The binder covered an arginine-rich surface of a Mor transcription activator family protein from Ectothiorhodospiraceae, formed by several helices and their adjoining loops. The starting design was a 94-residue minibinder with four helices. All structures and binding effects described here are computed estimates and would have to be confirmed by experiment.

Target sequence: MMAQRSSSMACALADHIGHTATVRLLRAYGGRRLYIPVTIAPDHPIAAAIGYRACEPLAQRWGGKRLDIPADQTAILNMRNRLIVDQYLGGEPVRSLARRYGLSPRMIRKVLDAVGARGGGA

Starting binder sequence: MTVREFFKKFQNGEISHDEMADLLFELSDEADDAGSLELVFLLSDLIIAVAGQEEELQLFKKGSKKWIEVKKFMDRVIKEAFEKFMEAYEKANQ

The two are predicted to dock like this:
Amino acid sequence: MMAQRSSSMACALADHIGHTATVRLLRAYGGRRLYIPVTIAPDHPIAAAIGYRACEPLAQRWGGKRLDIPADQTAILNMRNRLIVDQYLGGEPVRSLARRYGLSPRMIRKVLDAVGARGGGA
Amino acid sequence: MTVREFFKKFQNGEISHDEMADLLFELSDEADDAGSLELVFLLSDLIIAVAGQEEELQLFKKGSKKWIEVKKFMDRVIKEAFEKFMEAYEKANQ
Repeated sequence: MMAQRSSSMACALADHIGHTATVRLLRAYGGRRLYIPVTIAPDHPIAAAIGYRACEPLAQRWGGKRLDIPADQTAILNMRNRLIVDQYLGGEPVRSLARRYGLSPRMIRKVLDAVGARGGGA
Repeated sequence: MTVREFFKKFQNGEISHDEMADLLFELSDEADDAGSLELVFLLSDLIIAVAGQEEELQLFKKGSKKWIEVKKFMDRVIKEAFEKFMEAYEKANQ
């Protein structure tokens, strides 16, 4: 059986606005249709939800469009864990991942261990 | 020192973003051990906000108009995330 498809809307969002902003967007607007302004002001509800830094890439990719925001929590967790694993294998330190994803170093190590990415030879 | 006292020191610049994150990591491990998914979730938001402020501010010259605007915004984001966490944390420990 194949793993869950990585082409979901959650993954597309993460590719453009990053993990943190994607999780916040899904939490704030999950299961709803969201209009993305071409320019997002700092006081716009979207900026409040995802952080002002993420608004430019969101608008650059989807400005002027309506997005159906995913409600699927399993897809969010799978996206997060895939990003953690990929970035660790790309050389990111556990502590950097901990800060980026808002998990303790111990929790990051649990994610990595669940898929054998850390290996026992450290 | 209480969690609120630690956060006040962070707000005053007396402890660093790294030191604040370390406390939050400890609390996250405690919440995880206790099976409190709500507290782990709220702590994740807070950790991301604290670390995010440090990263965002690096993009601007310290003291510039943009730096000051981002700092004020992120101070508020961090405070709101902290209060949401503390409300749940204090209720769970009553």

On the binder's second helix, Asp18, Asp22, Asp29, Asp32 and Asp33 formed salt bridges across the target's Arg95, Arg99, Arg106 and Lys110, while Phe25 lay against the target stretch from Ala98 to Pro105. On the binder's third helix, Ser44, Ile47 and Ile48 surrounded target Gly102, and acidic side chains reached target Arg27, Arg53 and Arg99. Each mutant was made from, and compared with, the current lead, initially the starting design.

## Mutant 1: position 70

With histidine in place of Val70, on the binder's fourth helix, predicted binding was essentially unchanged. Neither side chain made steady contact with the target. Binder Leu59 and Phe73 gained packing against target Arg53 and Ala48, respectively, without evident benefit, and the replacement was not kept.

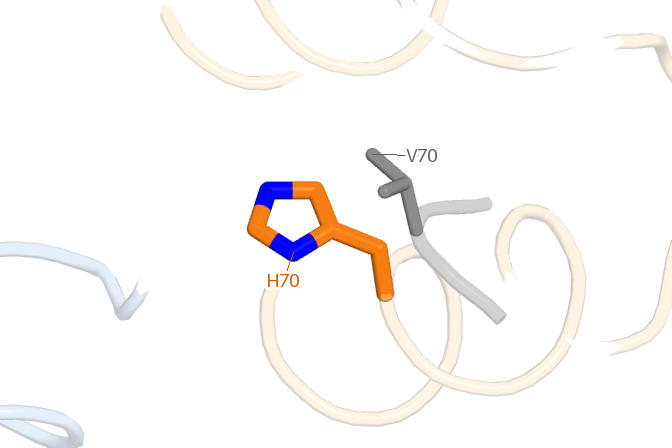
Histidine in place of binder Val70, with the old side chain gray and the new one orange; target residues, blue in the close-ups, are too distant to be drawn here. Here and below, any dashes link polar atoms that lie close in one sampled model; some don't hold up in repeat predictions, and the text doesn't count them.

## Mutant 2: positions 51 and 54

Glutamine in place of Ala51 and tyrosine in place of Glu54, both on the third helix, gave a poorer predicted binder. Gln51 packed against target Arg99 as alanine had, but Tyr54 gave up the salt bridge to that arginine and found no other partner. The binder also shifted, separating its Asp18 from target Arg95 and Arg99 and its Phe25 from target Ala98. Weaker charge pairing was a plausible cause, although neither replacement could be blamed individually. Both were discarded.

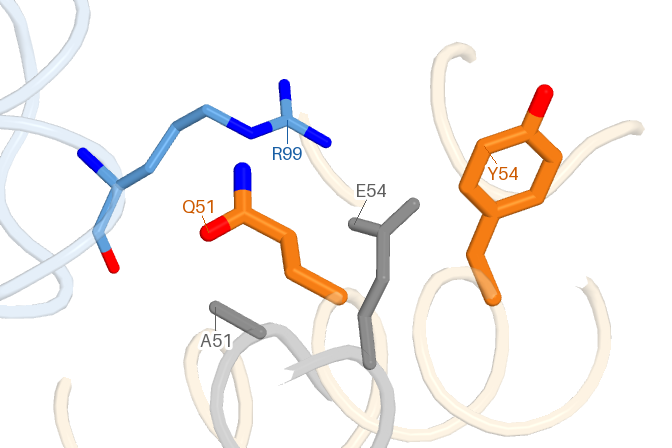
Glutamine and tyrosine in place of binder Ala51 and Glu54, shown with target Arg99.

## Mutant 3: positions 32 and 56

A mutant carrying asparagine in place of Asp32 and serine in place of Glu56 scored about level with the current lead. Asn32 stayed against target Met107 but lost the salt bridges to Arg106 and Lys110, and Ser56 no longer reached target Arg53. New contacts elsewhere may have compensated, including a salt bridge from binder Glu55 to target Arg24 and packing of binder Leu59 on target Tyr52. Neither replacement was retained.

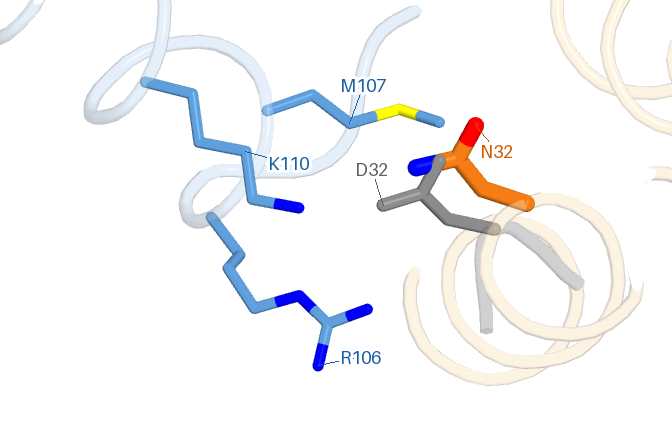
Asparagine in place of binder Asp32, shown with target Arg106, Met107 and Lys110.

## Mutant 4: position 51

Asparagine in place of Ala51 made no appreciable difference to predicted binding. The amide preserved the packing against target Arg99 and added a hydrogen bond. That arginine was already paired with binder Asp18 and Glu54, so another polar partner may have offered little. Alanine stayed.

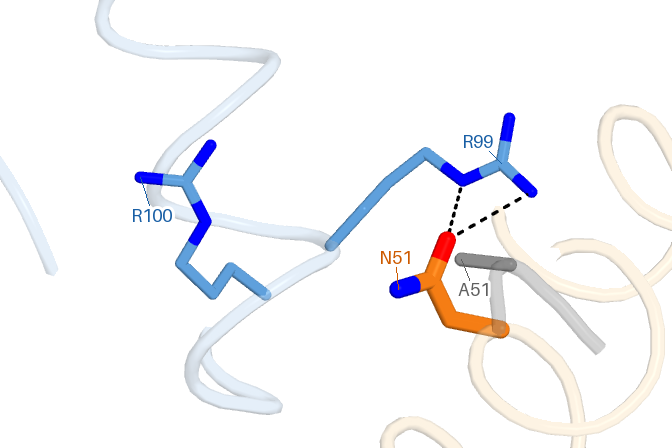
Asparagine in place of binder Ala51, shown with target Arg99 and Arg100.

## Mutant 5: position 41

Glutamate in place of Phe41, on the third helix, produced a better predicted binder. The phenyl ring had rested against target Arg27, whereas the carboxylate formed a salt bridge with it, joining binder Asp45 a helical turn away. Charge pairing apparently suited this arginine better than aromatic packing.

Farther along the binder, Leu59, Val70 and Phe73 gained contact with target Arg53, Tyr52 and Ala48, respectively. Binder Asp32 lost its packing on target Met107, and binder Glu56 its salt bridge to target Arg53. This mutant became the current lead.

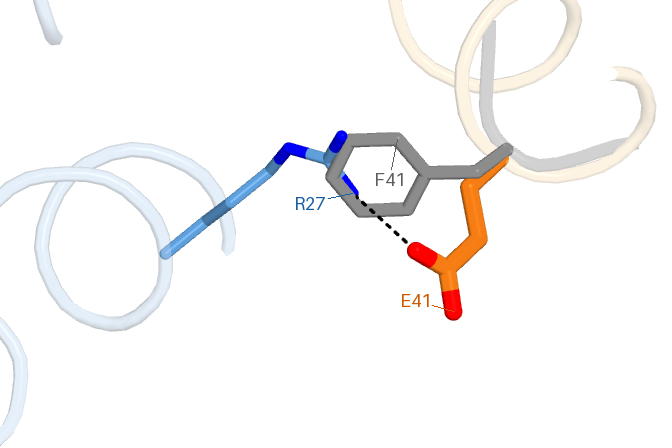
Glutamate in place of binder Phe41, shown with target Arg27.

## Mutant 6: positions 41 and 56

Phenylalanine in place of Glu41, together with glutamine in place of Glu56, scored below the current lead. The restored ring made no steady contact, and target Arg27 lost its salt bridges to both position 41 and Asp45 of the binder. At position 56, glutamine lost only a marginal contact with target Arg53. In light of mutant 5, the reversal at position 41 was the likelier cause. The pair was rejected.

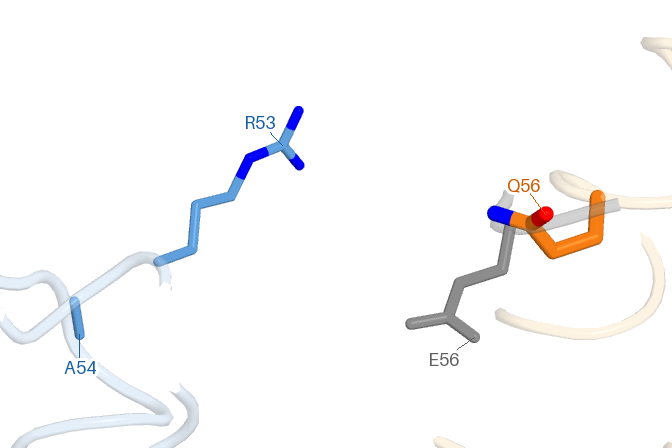
Glutamine in place of binder Glu56, shown with target Arg53 and Ala54.

## Mutant 7: positions 28 and 73

The mutant with valine in place of both Ser28 and Phe73 was a poorer predicted binder. On the second helix, Val28 packed against target Ser104 and Met107, which serine had only grazed. On the fourth, Val73 fell short of target Ala47 and Ala48, where the ring had rested, and binder Val70 left target Tyr52. The lost packing may have outweighed the gain, but this pair alone could not separate the effects. Neither was carried forward.

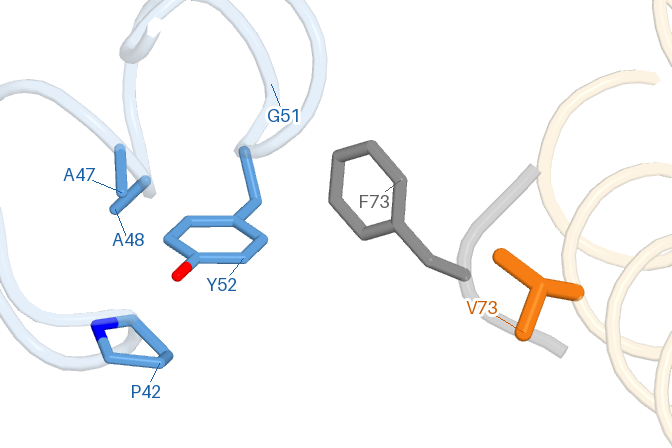
Valine in place of binder Phe73, shown with target Pro42, Ala47, Ala48, Gly51 and Tyr52.

## Mutant 8: position 56

With tyrosine in place of Glu56, the design scored below the current lead. Glutamate had only brushed target Arg53, while tyrosine packed on target Ala47 and Tyr52 and hydrogen-bonded to the backbone of Pro42. However, binder Val70 and Phe73 lost their respective contacts with those same Tyr52 and Ala47 residues. The bulky ring seemed to compete with the fourth helix for this surface, and it was not kept.

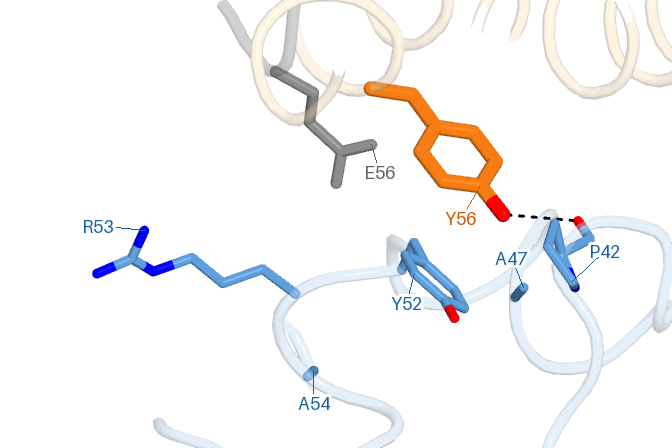
Tyrosine in place of binder Glu56, shown with target Pro42, Ala47, Tyr52, Arg53 and Ala54.

## Mutant 9: positions 21 and 56

Combining leucine in place of Ala21 with aspartate in place of Glu56 yielded a better predicted binder. Leu21, on the second helix, packed against target Arg99, which alanine had scarcely reached. Asp56 lay against target Tyr52 and hydrogen-bonded to its backbone. Binder Asp32 regained target Met107, while binder Val70 lost target Tyr52.

Both gains were chemically reasonable, since an arginine's hydrocarbon stem can accommodate leucine and a short carboxylate readily accepts a backbone hydrogen bond. Their separate contributions remained unknown, and both entered the current lead.

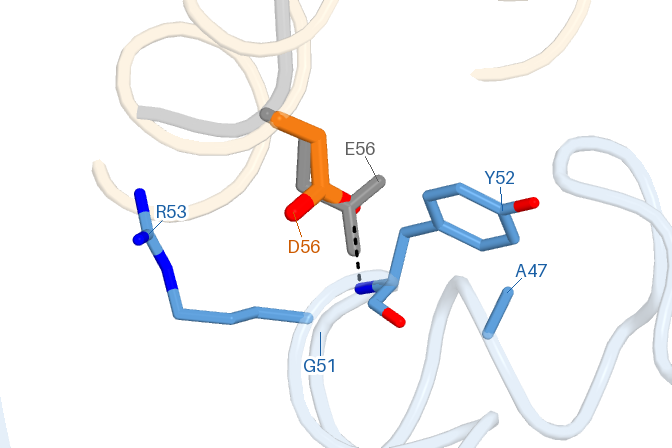
Aspartate in place of binder Glu56, with the old binder superimposed on the new pose, shown with target Ala47, Gly51, Tyr52 and Arg53.

## Mutant 10: position 73

Arginine in place of Phe73 made the design a poorer predicted binder. The ring had by now settled on target Asp43, His44 and Ala48, but arginine held no steady contact, even with the acidic Asp43. Binder Glu41 also lost its bonds to target Arg27, and binder Asp56 its hydrogen bond to target Tyr52. These distant losses suggested that the ring helped seat the whole binder. Phenylalanine was retained.

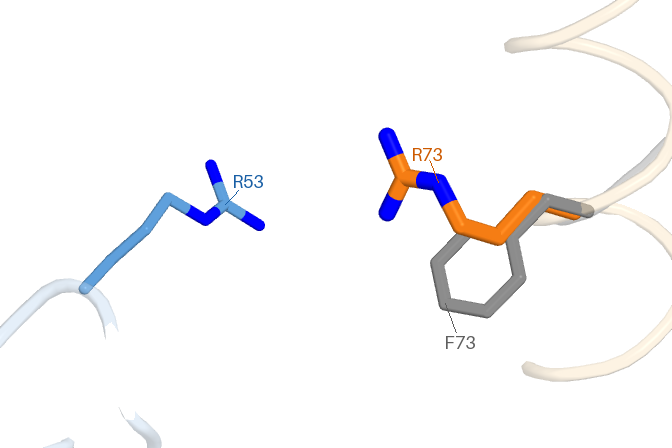
Arginine in place of binder Phe73, with the old binder superimposed on the new pose, shown with target Arg53.

## Mutant 11: position 70

Histidine in place of Val70, now in a binder carrying Leu21, Glu41 and Asp56, scored above the current lead. Valine had come to rest on the target's loop residue Pro42. Histidine preserved that packing and added a hydrogen bond to the proline's backbone, and binder Lys66 also made contact there.

In mutant 1 this position had been out of reach of the target. The intervening replacements had apparently brought it close enough for the imidazole to be useful. His70 was carried forward.

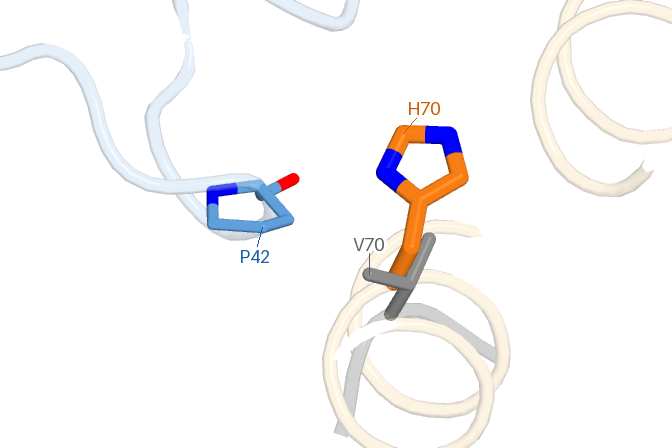
Histidine in place of binder Val70, shown with target Pro42.

## Mutant 12: positions 55 and 69

With aspartate in place of both Glu55 and Glu69, the mutant scored far below the current lead. Asp55 kept the salt bridge that glutamate had been making to target Arg99 and gained a backbone hydrogen bond with target Arg53. Asp69 lost only glancing contact with target Pro42 and Asp43. Elsewhere, binder Lys66 left target Pro42, binder Phe73 left target Pro45, and binder Glu41 lost its backbone hydrogen bond with target Arg27.

These modest changes did not explain so large a drop. Aspartate's lower helix propensity might have contributed at either site. Both glutamates were kept.

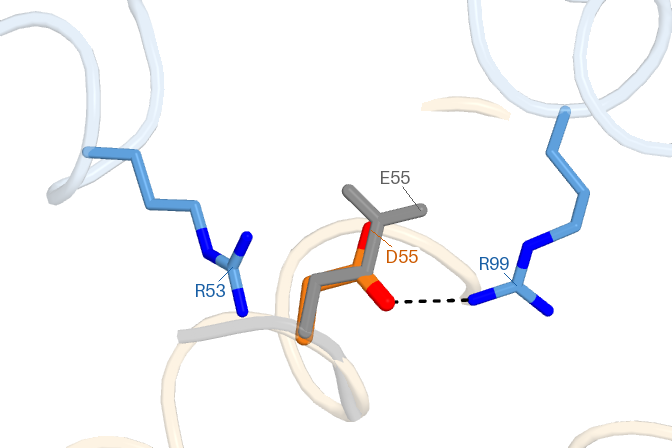
Aspartate in place of binder Glu55, shown with target Arg53 and Arg99.

## Mutant 13: position 54

Predicted binding held steady with glutamine in place of Glu54. The salt bridge to target Arg99 became a hydrogen bond, suggesting that a neutral polar partner sufficed while other binder acids paired with this arginine. The tyrosine of mutant 2 had kept no such contact. The current lead retained glutamate.

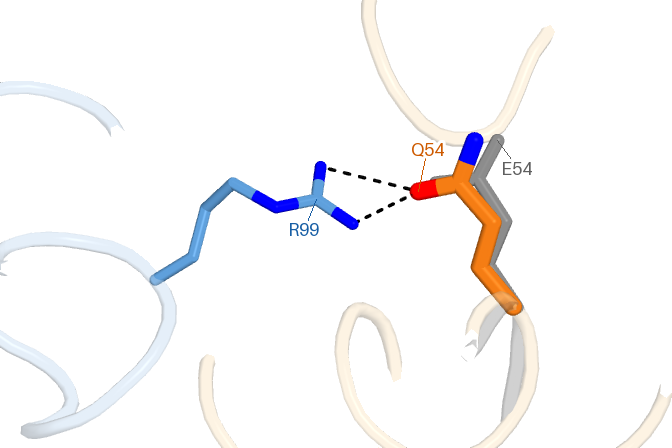
Glutamine in place of binder Glu54, shown with target Arg99.

## Mutant 14: position 28

Alanine in place of Ser28 scored on a par with the current lead. Both small side chains only skimmed target Ser104 and Met107, so the hydroxyl appeared dispensable. Binder Ser44 lost its packing on target Gly102 at no apparent cost. The replacement was not adopted.

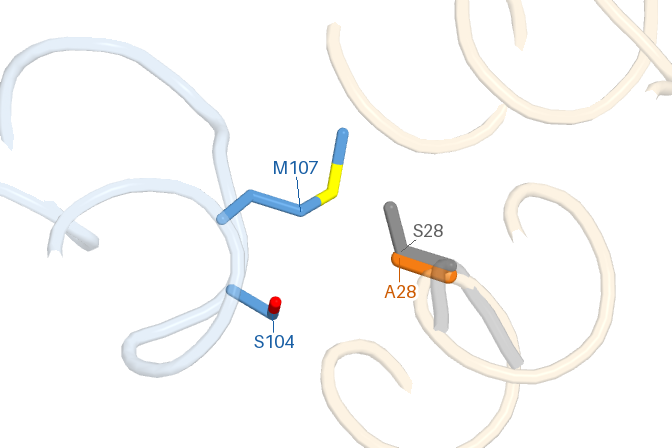
Alanine in place of binder Ser28, shown with target Ser104 and Met107.

## Mutant 15: position 87

The mutant with lysine in place of Glu87 was neither a better nor a poorer predicted binder. This position, late in the fourth helix, had no steady target contact with either residue, which probably explained why a charge reversal was tolerated. Glutamate remained.

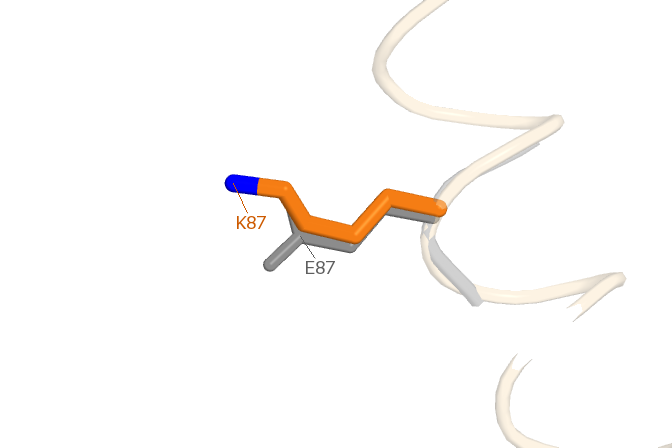
Lysine in place of binder Glu87, with no target residue near enough to be drawn.

## Mutant 16: position 3

Isoleucine in place of Val3 left predicted binding much as it was. The replacement lay on the first helix and exchanged similar branched side chains, neither of which engaged the target. It was not kept.

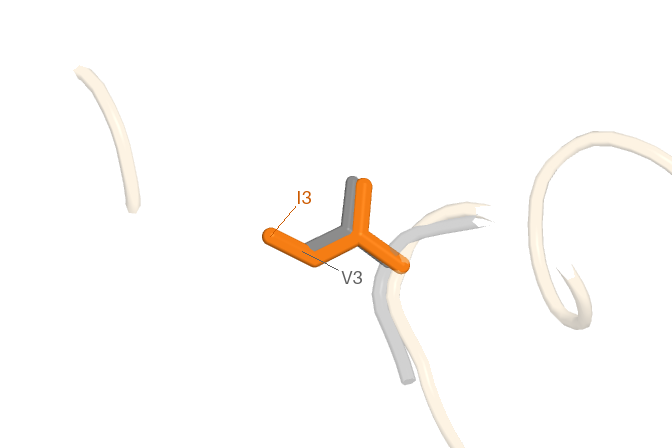
Isoleucine in place of binder Val3, with no target residue close enough to show.

## Mutant 17: position 70

A poorer predicted binder resulted from methionine in place of His70. Methionine packed on target Pro42 and also reached Tyr52, but could not supply the hydrogen bond to the proline's backbone. Binder Val77 also lost contact with target Ala48. Together with the comparison against valine in mutant 11, this suggested that the hydrogen bond was worth more than additional nonpolar contact. Histidine stayed.

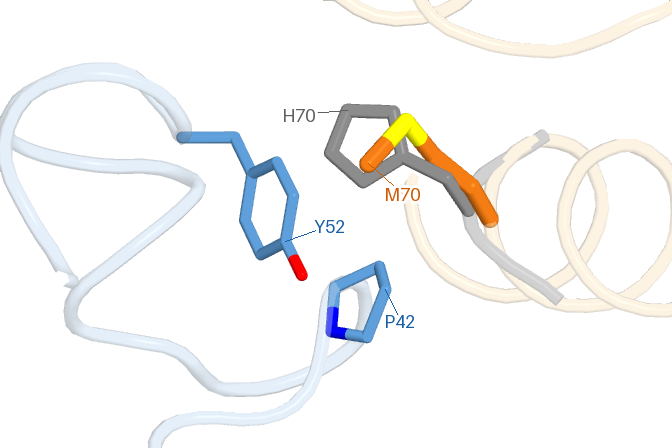
Methionine in place of binder His70, shown with target Pro42 and Tyr52.

## Mutant 18: position 73

When histidine stood in place of Phe73, the mutant scored below the current lead. Phenylalanine had spanned target Asp43, His44, Pro45 and Ala48, whereas the smaller, more polar ring touched only Asp43. Binder Phe60 and Lys66 also came away from target Pro42. As with valine and arginine, the likely shortcoming was the lack of a broad hydrophobic face. The replacement was discarded.

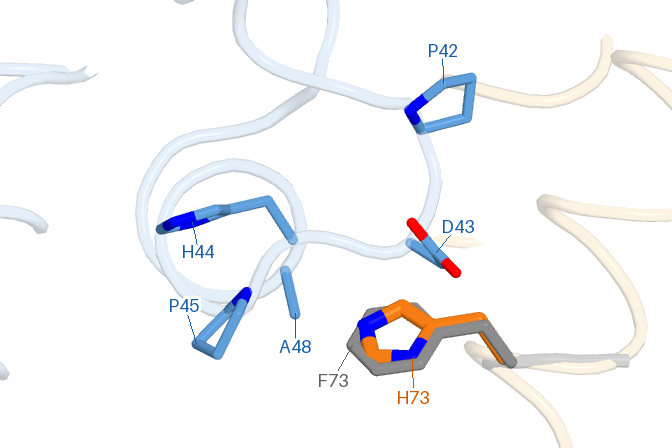
Histidine in place of binder Phe73, shown with target Pro42, Asp43, His44, Pro45 and Ala48.

## Final design and target preferences

The best design overall was mutant 11, a far better predicted binder than the starting design, with a confidently modelled interface. It carried leucine in place of Ala21, glutamate in place of Phe41, aspartate in place of Glu56 and histidine in place of Val70.

Final binder sequence: MTVREFFKKFQNGEISHDEMLDLLFELSDEADDAGSLELVELLSDLIIAVAGQEEDLQLFKKGSKKWIEHKKFMDRVIKEAFEKFMEAYEKANQ

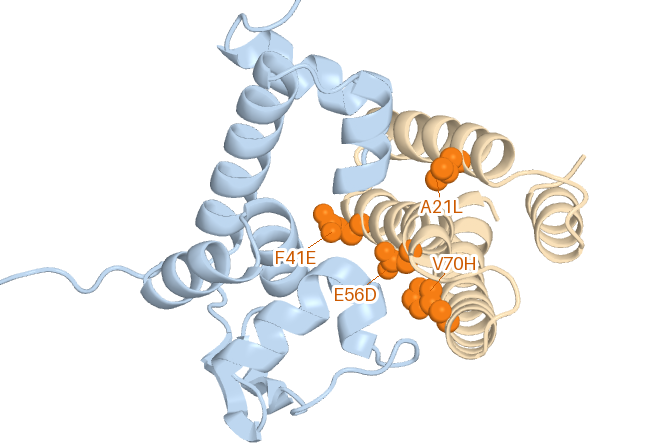
The final complex, with the target pale blue, the binder pale orange and the side chains that differ from the starting design as orange spheres.

The predictions favored acidic side chains facing the target's basic residues, most clearly binder Glu41 alongside Asp45 at target Arg27. Binder Asp18, Asp22, Glu54 and Glu55 paired with target Arg95 or Arg99, and binder Asp29, Asp32 and Asp33 with target Arg106. Not every charge was needed, as glutamine served equally well at position 54. Binder Phe25, Ser44, Ile47 and Ile48 covered the target loop from Gly102 to Ser104, although their importance was not tested.

On the target surface from Pro42 to Tyr52, the predictions favored a large hydrophobic ring at binder position 73 and, once it lay within reach of Pro42, a side chain at position 70 able both to pack and to hydrogen-bond. Leucine at binder position 21 and aspartate at 56 were favored as a pair. The choices to avoid, by these predictions, were phenylalanine at 41, bulky tyrosine at 56, methionine at 70, and smaller or polar residues at 73. Also disfavored were glutamine at 51 combined with tyrosine at 54 and, above all, the joint shortening of Glu55 and Glu69 to aspartate.